The target was an HTH iclR-type domain-containing protein from Halobacteria.

Target sequence: MYRRVDWMKAADQAILQLLGPPKSLELTPSNIARNTGLSRGYTSSRLSVLVDQGLVEVDEEEGSHPFYSVSDLGKGVLDGEISPQDLM

Starting nanobody, numbered sequentially along the chain: EVQLLESGGGEVQPGGSLRLSCAASGFTISDYTVSWYRQAPGKQREWVSVIISSGSTYYAESVKGRFTISRDNAKNTLYLQMSSLRAEDTAVYYCARAEVDPGGEQYKSWGQGTLVTVKP

Predicted starting complex, target first:
Amino acid sequence: MYRRVDWMKAADQAILQLLGPPKSLELTPSNIARNTGLSRGYTSSRLSVLVDQGLVEVDEEEGSHPFYSVSDLGKGVLDGEISPQDLM
Amino acid sequence: EVQLLESGGGEVQPGGSLRLSCAASGFTISDYTVSWYRQAPGKQREWVSVIISSGSTYYAESVKGRFTISRDNAKNTLYLQMSSLRAEDTAVYYCARAEVDPGGEQYKSWGQGTLVTVKP
């Protein structure tokens, strides 16, 4: 049974694939933008959405650049175990 | 009307445990994806855990191994069993259900929150 994925953009899939298995990277927004071919601003906007949805986690301390990585939930989406519409 | 009502928050010592409850009404909890979120003072709300309709569970890295999400279908209630609590777990905890409006837009229904304070 399929449901439409109304909130997830193609950029989100690219970000998740970059950050996810097998390499499971921790990257800054600039690194993500460079490696996905997305603009820096759009990358930051989509990362905020992905963090709010629990697909991406951010590791930041005051005065540090944030690093982003895929969560276990995000891995479930990449694997096809979880439909993005089941989240939001 | 969909309603979610969190309870079970309180003050605990570091290393302590609490069980949070989220009583659901207006829908059958096992048919939906339901989640826990939290918001610490001065921080953005963050995802904590989810149980999807199939029963699979997922956790934020910061709580993995310490928190367990579950549901009791007879009581139509979502739970979060928290153990090995730390100061950084201090937050208002919310449960949420994913929804779709008649226009196809996705959003969440939220509870009111329950406060967890881990004291020194």

All structures and binding changes described here were predicted by computation, not observed in experiments.

## Round 1: Y107G

The binder's Y107, in CDR3, had no lasting contact with the target. The swap Y107G was predicted to be binding-neutral, so the starting design remained the baseline. Glycine made no lasting contact either, suggesting that the ring was dispensable, although binder I52 lost its packing against target I82.

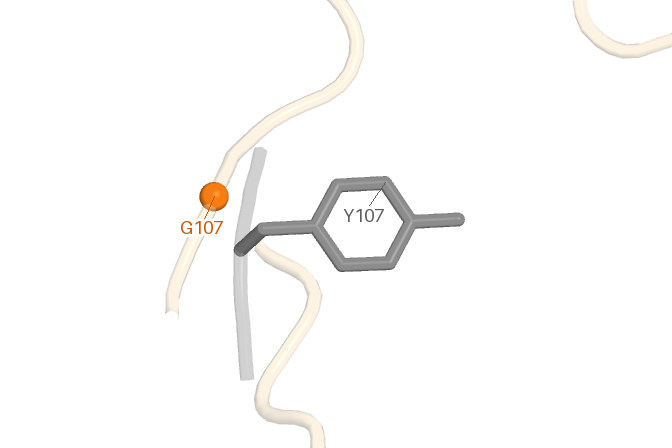
Y107G with the old binder overlaid on the new pose, old side chain gray and new orange; no target residue (blue in other close-ups) is near enough to appear. Here and below, any dashes link polar atoms that lie close in one sampled model; some don't hold up in repeat predictions, and the text doesn't count them.

## Round 2: Y59R/Q106D/K108A

Binder Q106 hydrogen-bonded to target W7 and rested against W7 and M88, while binder Y59 and K108 grazed target E57 and Q53, respectively. The variant showed a predicted loss of affinity. It could not be placed reliably on the target. A carboxylate beside nonpolar side chains may have been unfavorable, but the swaps were not separated.

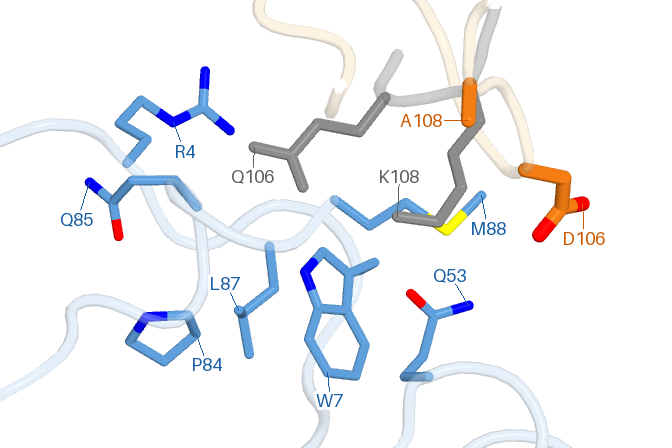
Q106D and K108A overlaid on the earlier pose, near target W7, Q53 and M88.

## Round 3: K108H

In CDR3, binder K108 only brushed target Q53. The predicted outcome of K108H, relative to the baseline, was a wash, and the swap was not kept. Histidine lightly touched target D52 and Q53, apparently trading one marginal contact for another, while binder I52 lost its packing against target I82.

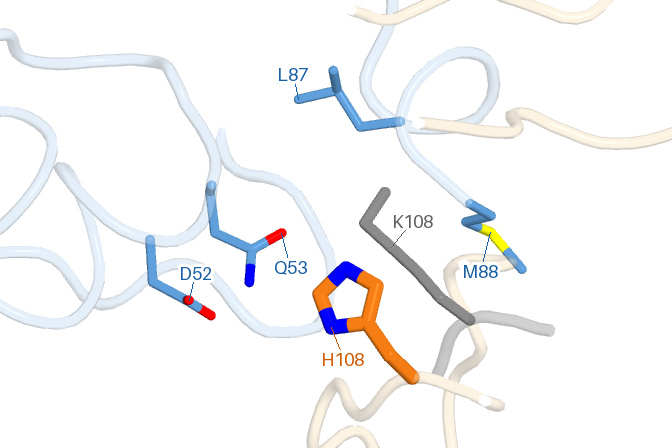
K108H beside target D52, Q53, L87 and M88.

## Round 4: G104Y/Y107F/K108W

Binder G104 skimmed target D6, binder K108 skimmed target Q53, and binder Y107 had no steady partner. After these swaps, the binder was predicted to hold the target more loosely than the baseline did. No dependable arrangement emerged; the added aromatic bulk may have crowded CDR3.

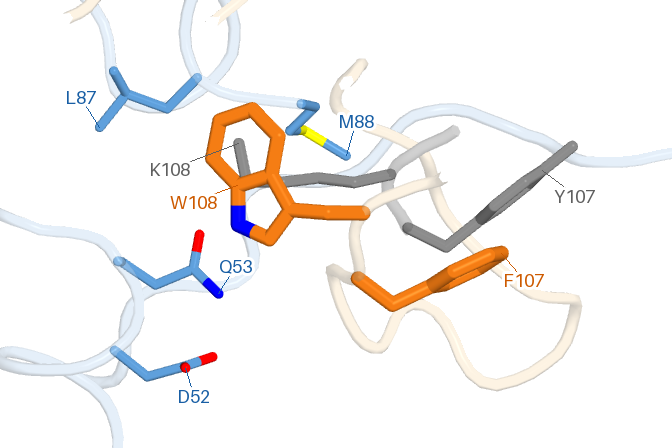
K108W and Y107F with target D52, Q53, L87 and M88.

## Round 5: T33R/S53P/Q106P

Binder T33, in CDR1, lay against target D86 and L87 and hydrogen-bonded to the D86 backbone. Binder S53 had no steady partner, and binder Q106 engaged target W7 and M88. For this binder, the combination was predicted to help binding, and it became the baseline.

The longer R33 hydrogen-bonded to target Q53 and the L87 backbone while still packing against L87. Binder P53 met target D86, binder P106 nestled against target W7, V49 and Q53, and binder K108 gained a hydrogen bond to the target D52 backbone. Arginine's reach and the prolines' rigidity may both have contributed, but no single swap could be credited.

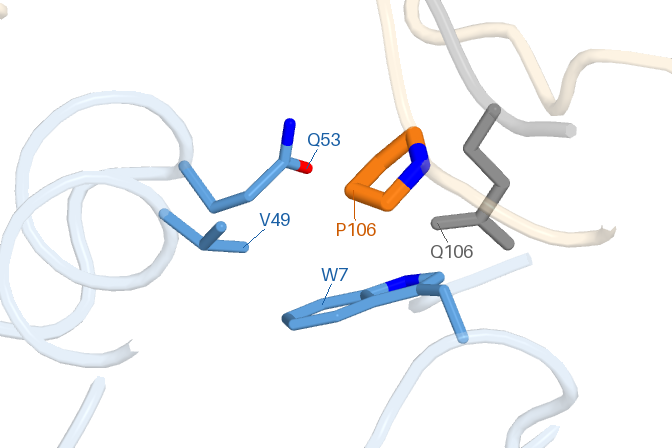
Q106P near target W7, V49 and Q53, with the old binder overlaid on the new pose.

## Round 6: I52Y/S54I/Y59H

In CDR2, binder I52 now packed against target D86, which also hydrogen-bonded to the backbone of binder S54. Binder Y59 grazed target E57 and D72. The variant gave a large predicted loss of affinity. Its placement was uncertain, perhaps because the bulkier side chains no longer fitted around target D86.

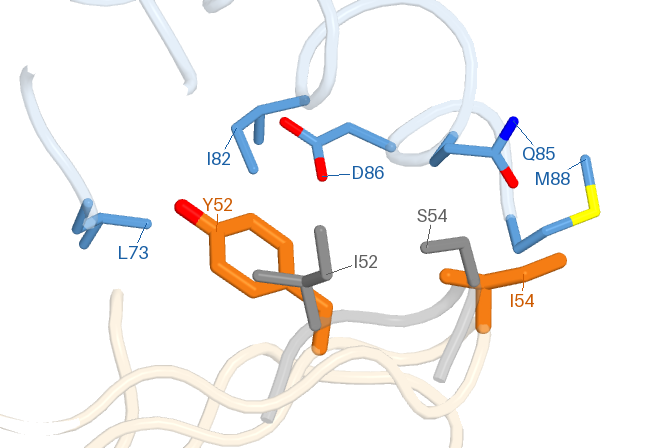
I52Y and S54I near target L73, I82 and D86.

## Round 7: I52S

This swap changed only binder I52, which leaned on target D86. Against the baseline, the computed outcome was a large loss of binding. The model found no convincing complex. Small, polar serine probably could not supply the nonpolar packing this position needed.

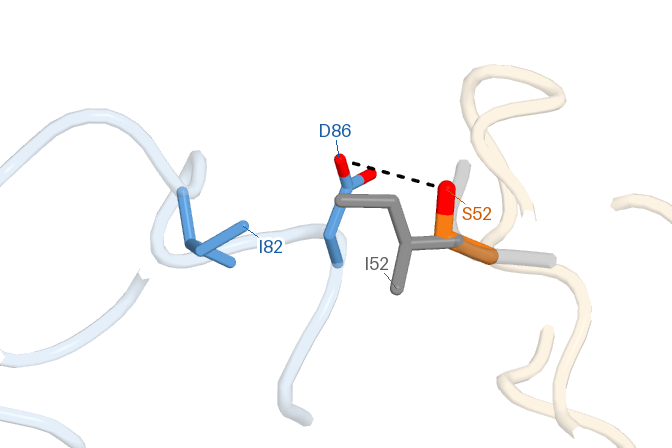
I52S beside target I82 and D86.

## Round 8: I52R/Y58M/K108T

Binder I52 touched target D86, and binder Y58 lay across target D72, L73 and I82. Binder K108 formed a salt bridge with target D52 and hydrogen-bonded to its backbone. After the swaps, the binder was expected to hold on far more loosely. Its contacts could not be assigned, though a charge at a packing position and the missing aromatic ring were both plausible causes.

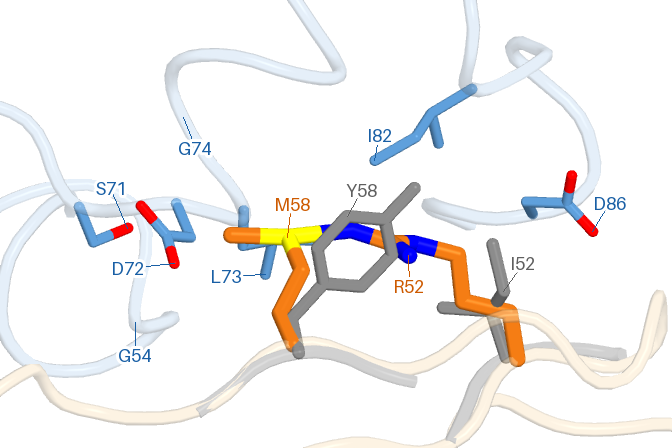
Y58M and I52R overlaid on the earlier pose, near target D72, L73, I82 and D86.

## Round 9: S54D/G104R/E105L

The backbone of binder S54 hydrogen-bonded to target D86, binder G104 brushed target W7, and binder E105 formed a salt bridge with target K9. Together, the swaps were predicted to hinder binding severely. No trustworthy pose resulted. The new aspartate may have repelled target D86, and leucine could not form a salt bridge, but neither effect was isolated.

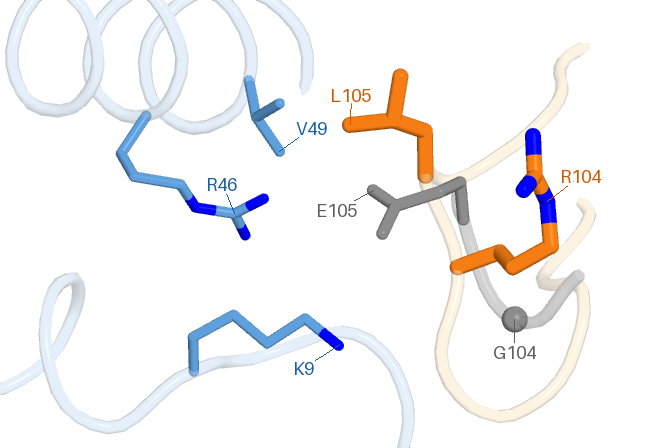
E105L and G104R with target K9, R46 and V49.

## Round 10: G104V

Binder G104 made only glancing contact with target W7. Variant G104V was level with the baseline in predicted affinity and was not kept. Valine found no steady partner, suggesting a peripheral position. Elsewhere, binder V100 gained packing against target M88, while binder W47 lost it against target L73.

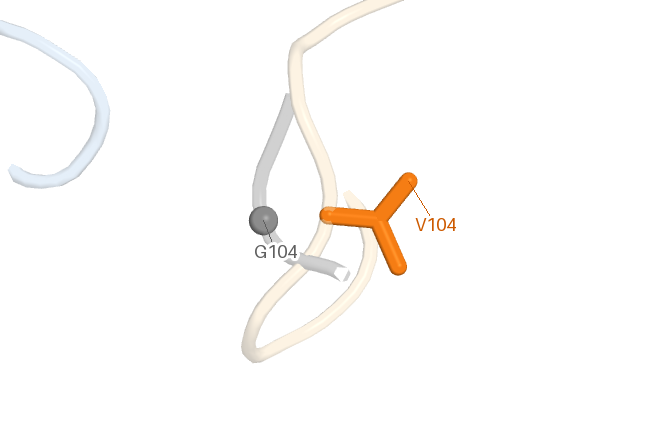
G104V, with no target residue close enough to be drawn.

## Round 11: Y58V

The ring of binder Y58, in CDR2, covered target D72, L73 and I82. Compared with the baseline, the predicted outcome of Y58V was a loss. The variant had no well-defined position on the target; valine was probably too short to span this patch.

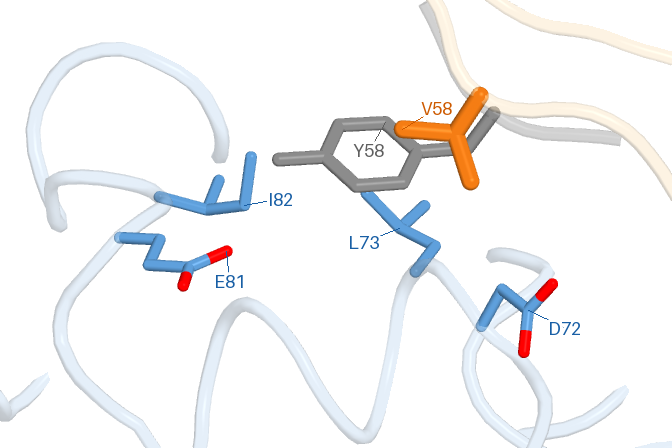
Y58V near target D72, L73, E81 and I82.

## Round 12: Y58I

Isoleucine next replaced the same tyrosine over target D72, L73 and I82. After Y58I, the binder was predicted to grip far more loosely than the baseline. Again the complex was unresolved. Nonpolar character alone seemed insufficient, with a broad, flat ring suiting this surface better than either β-branched side chain.

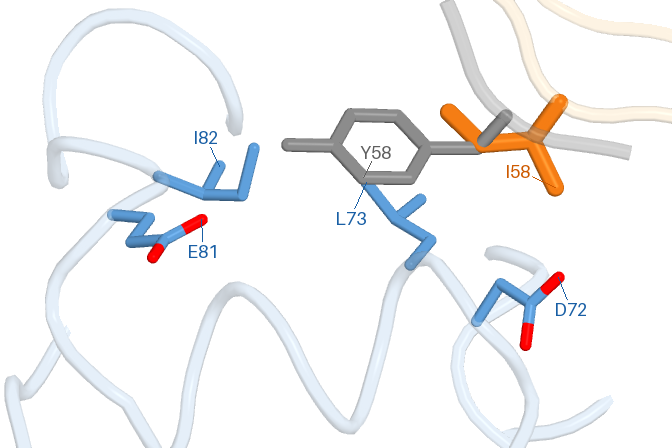
Y58I near target D72, L73, E81 and I82.

## Round 13: I52L

Binder I52, resting against target D86, was exchanged for its isomer. For this binder, I52L was predicted to help binding, and it joined the baseline. Leucine kept the contact with target D86 and also reached I82. Moving the branch one carbon farther from the backbone probably improved the fit to that nonpolar side chain.

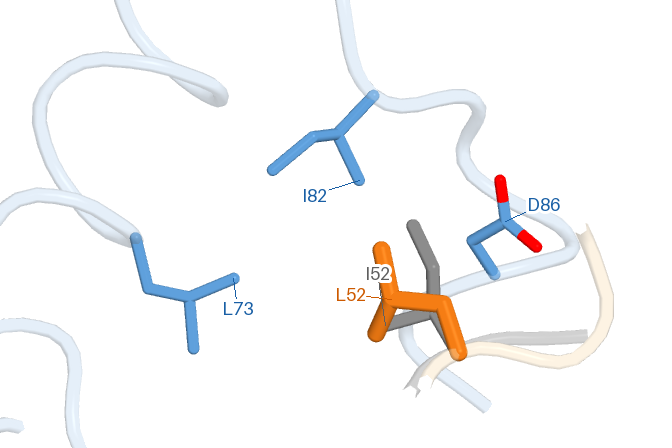
I52L beside target L73, I82 and D86.

## Round 14: V100I

Binder V100, in CDR3, just reached target W7. Variant V100I showed about the same predicted affinity, leaving the baseline unchanged. The longer isoleucine packed more fully against W7, but that contact apparently added little.

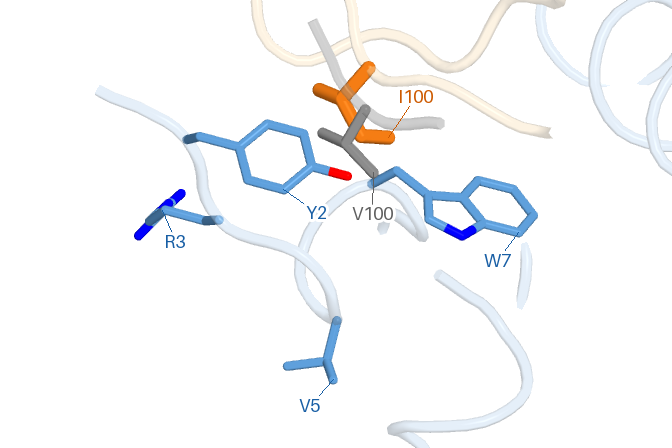
V100I near target Y2, R3, V5 and W7.

## Round 15: K108H

In the current baseline, binder K108 held target D52 through a salt bridge and a hydrogen bond to its backbone. The predicted outcome of K108H was a large gain, and the variant became the baseline.

Histidine only grazed target D52 and Q53, and binder Y37 lost its packing against target D52, so the contacts did not explain the result. The same swap had been neutral in round 3, suggesting that its value depended on the intervening changes.

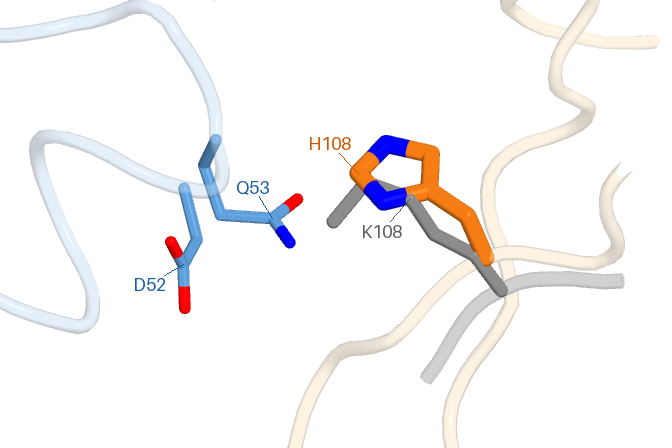
K108H beside target D52 and Q53.

## Round 16: R33L/L52V/Y59N

Binder R33 hydrogen-bonded to target Q53 and the L87 backbone, binder L52 lay against target I82 and D86, and binder Y59 skimmed target E57 and D72. After these swaps, the modelled hold on the target was far looser. No reliable pose was found. Leucine could not reproduce arginine's hydrogen bonds, and valine shortened a packing side chain; either might have mattered.

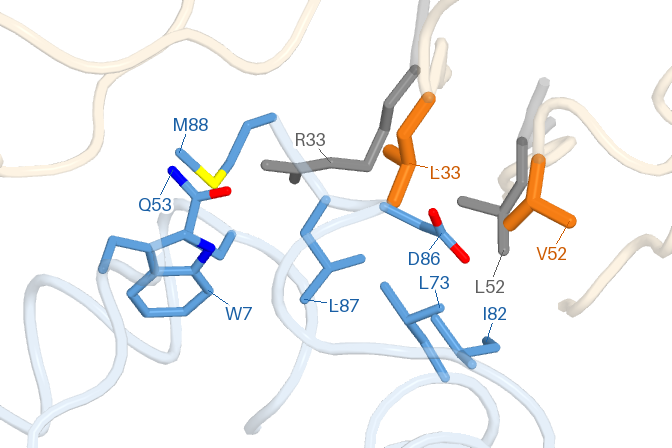
R33L and L52V near target Q53, I82, D86 and L87.

## Round 17: A98K

Binder A98, in CDR3, lightly touched target M88. For this binder, A98K was predicted to hinder binding. Yet lysine packed against target Q53 and M88 and hydrogen-bonded to the M88 backbone, and binder Y37 regained its packing against target D52. These contacts did not account for the loss; partly burying a charge may have cost more than they returned.

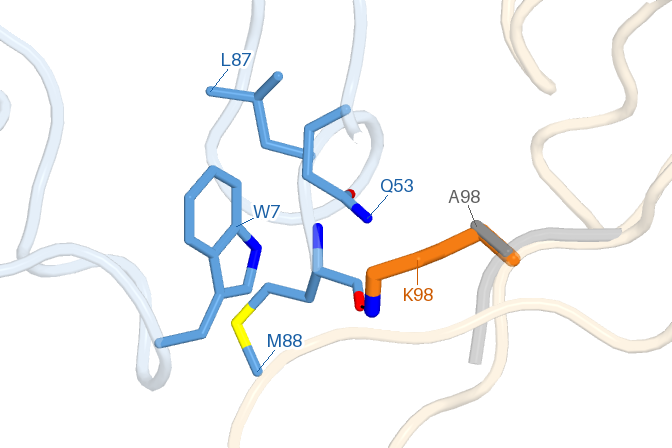
A98K among target W7, Q53, L87 and M88.

## Round 18: L52R/Y59V/V100D

Binder L52 sat against target I82 and D86. Binder Y59 brushed target E57 and D72, and binder V100 brushed target W7 and M88. The variant showed a large predicted drop in affinity. It could not be positioned with confidence, possibly because new charges faced nonpolar parts of the target.

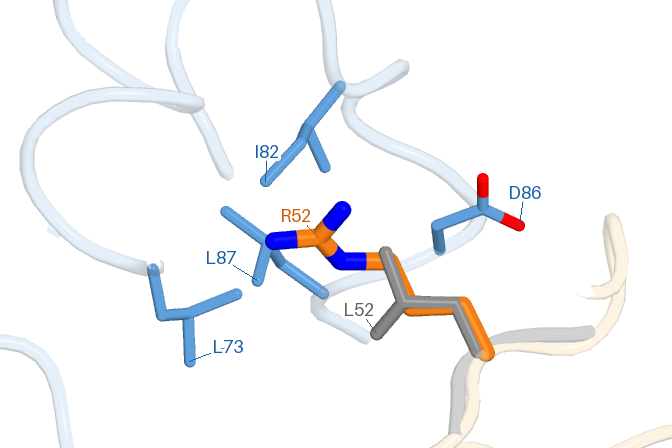
L52R overlaid on the earlier pose, near target L73, I82, D86 and L87.

## Round 19: I29L

Binder I29, in CDR1, had no persistent target contact. The computed outcome of I29L was a wash, and the baseline stood. Leucine likewise found no partner, as might be expected of a conservative swap outside the interface.

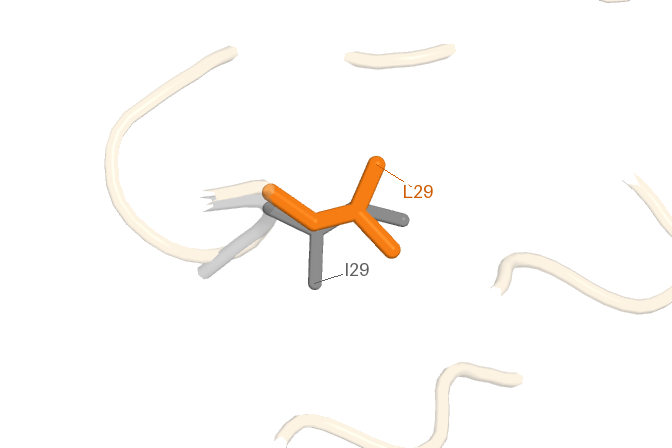
I29L, with no target residue close enough to be drawn.

## What the predictions favored

The best design combined T33R/I52L/S53P/Q106P/K108H and was predicted to bind far better than the start, with a confidently modelled interface.

Final sequence: EVQLLESGGGEVQPGGSLRLSCAASGFTISDYRVSWYRQAPGKQREWVSVILPSGSTYYAESVKGRFTISRDNAKNTLYLQMSSLRAEDTAVYYCARAEVDPGGEPYHSWGQGTLVTVKP

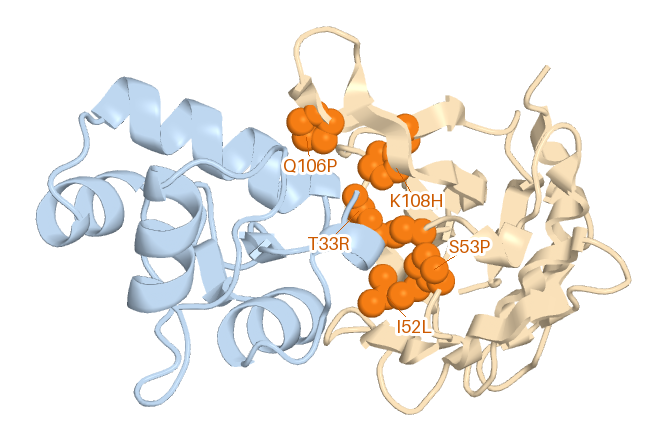
The final complex, with the target pale blue, the binder pale orange and side chains that differ from the start as orange spheres.

The predictions favored well-fitted nonpolar packing around target L73 and I82, with leucine at binder position 52 and tyrosine at 58, supported by binder W47 and V50. Nearby, binder P53 and S54 met target D86, binder R33 linked target Q53 and L87 by hydrogen bonds, and binder P106 covered target W7 and V49. The arginine and prolines were favored as a set, and histidine at 108 only in the later background.

Polar contacts completed the interface. Binder Y37 and E61 hydrogen-bonded to target D52 and E57, and binder K64 and E105 formed salt bridges with target D72 and R46, respectively, though none was tested alone.

The modest swaps at binder positions 29, 100, 104 and 107, each made singly, changed little. The predictions argued against serine at 52, β-branched replacements for Y58 and lysine at 98, and, less directly because other swaps accompanied them, against tyrosine, arginine or valine at 52.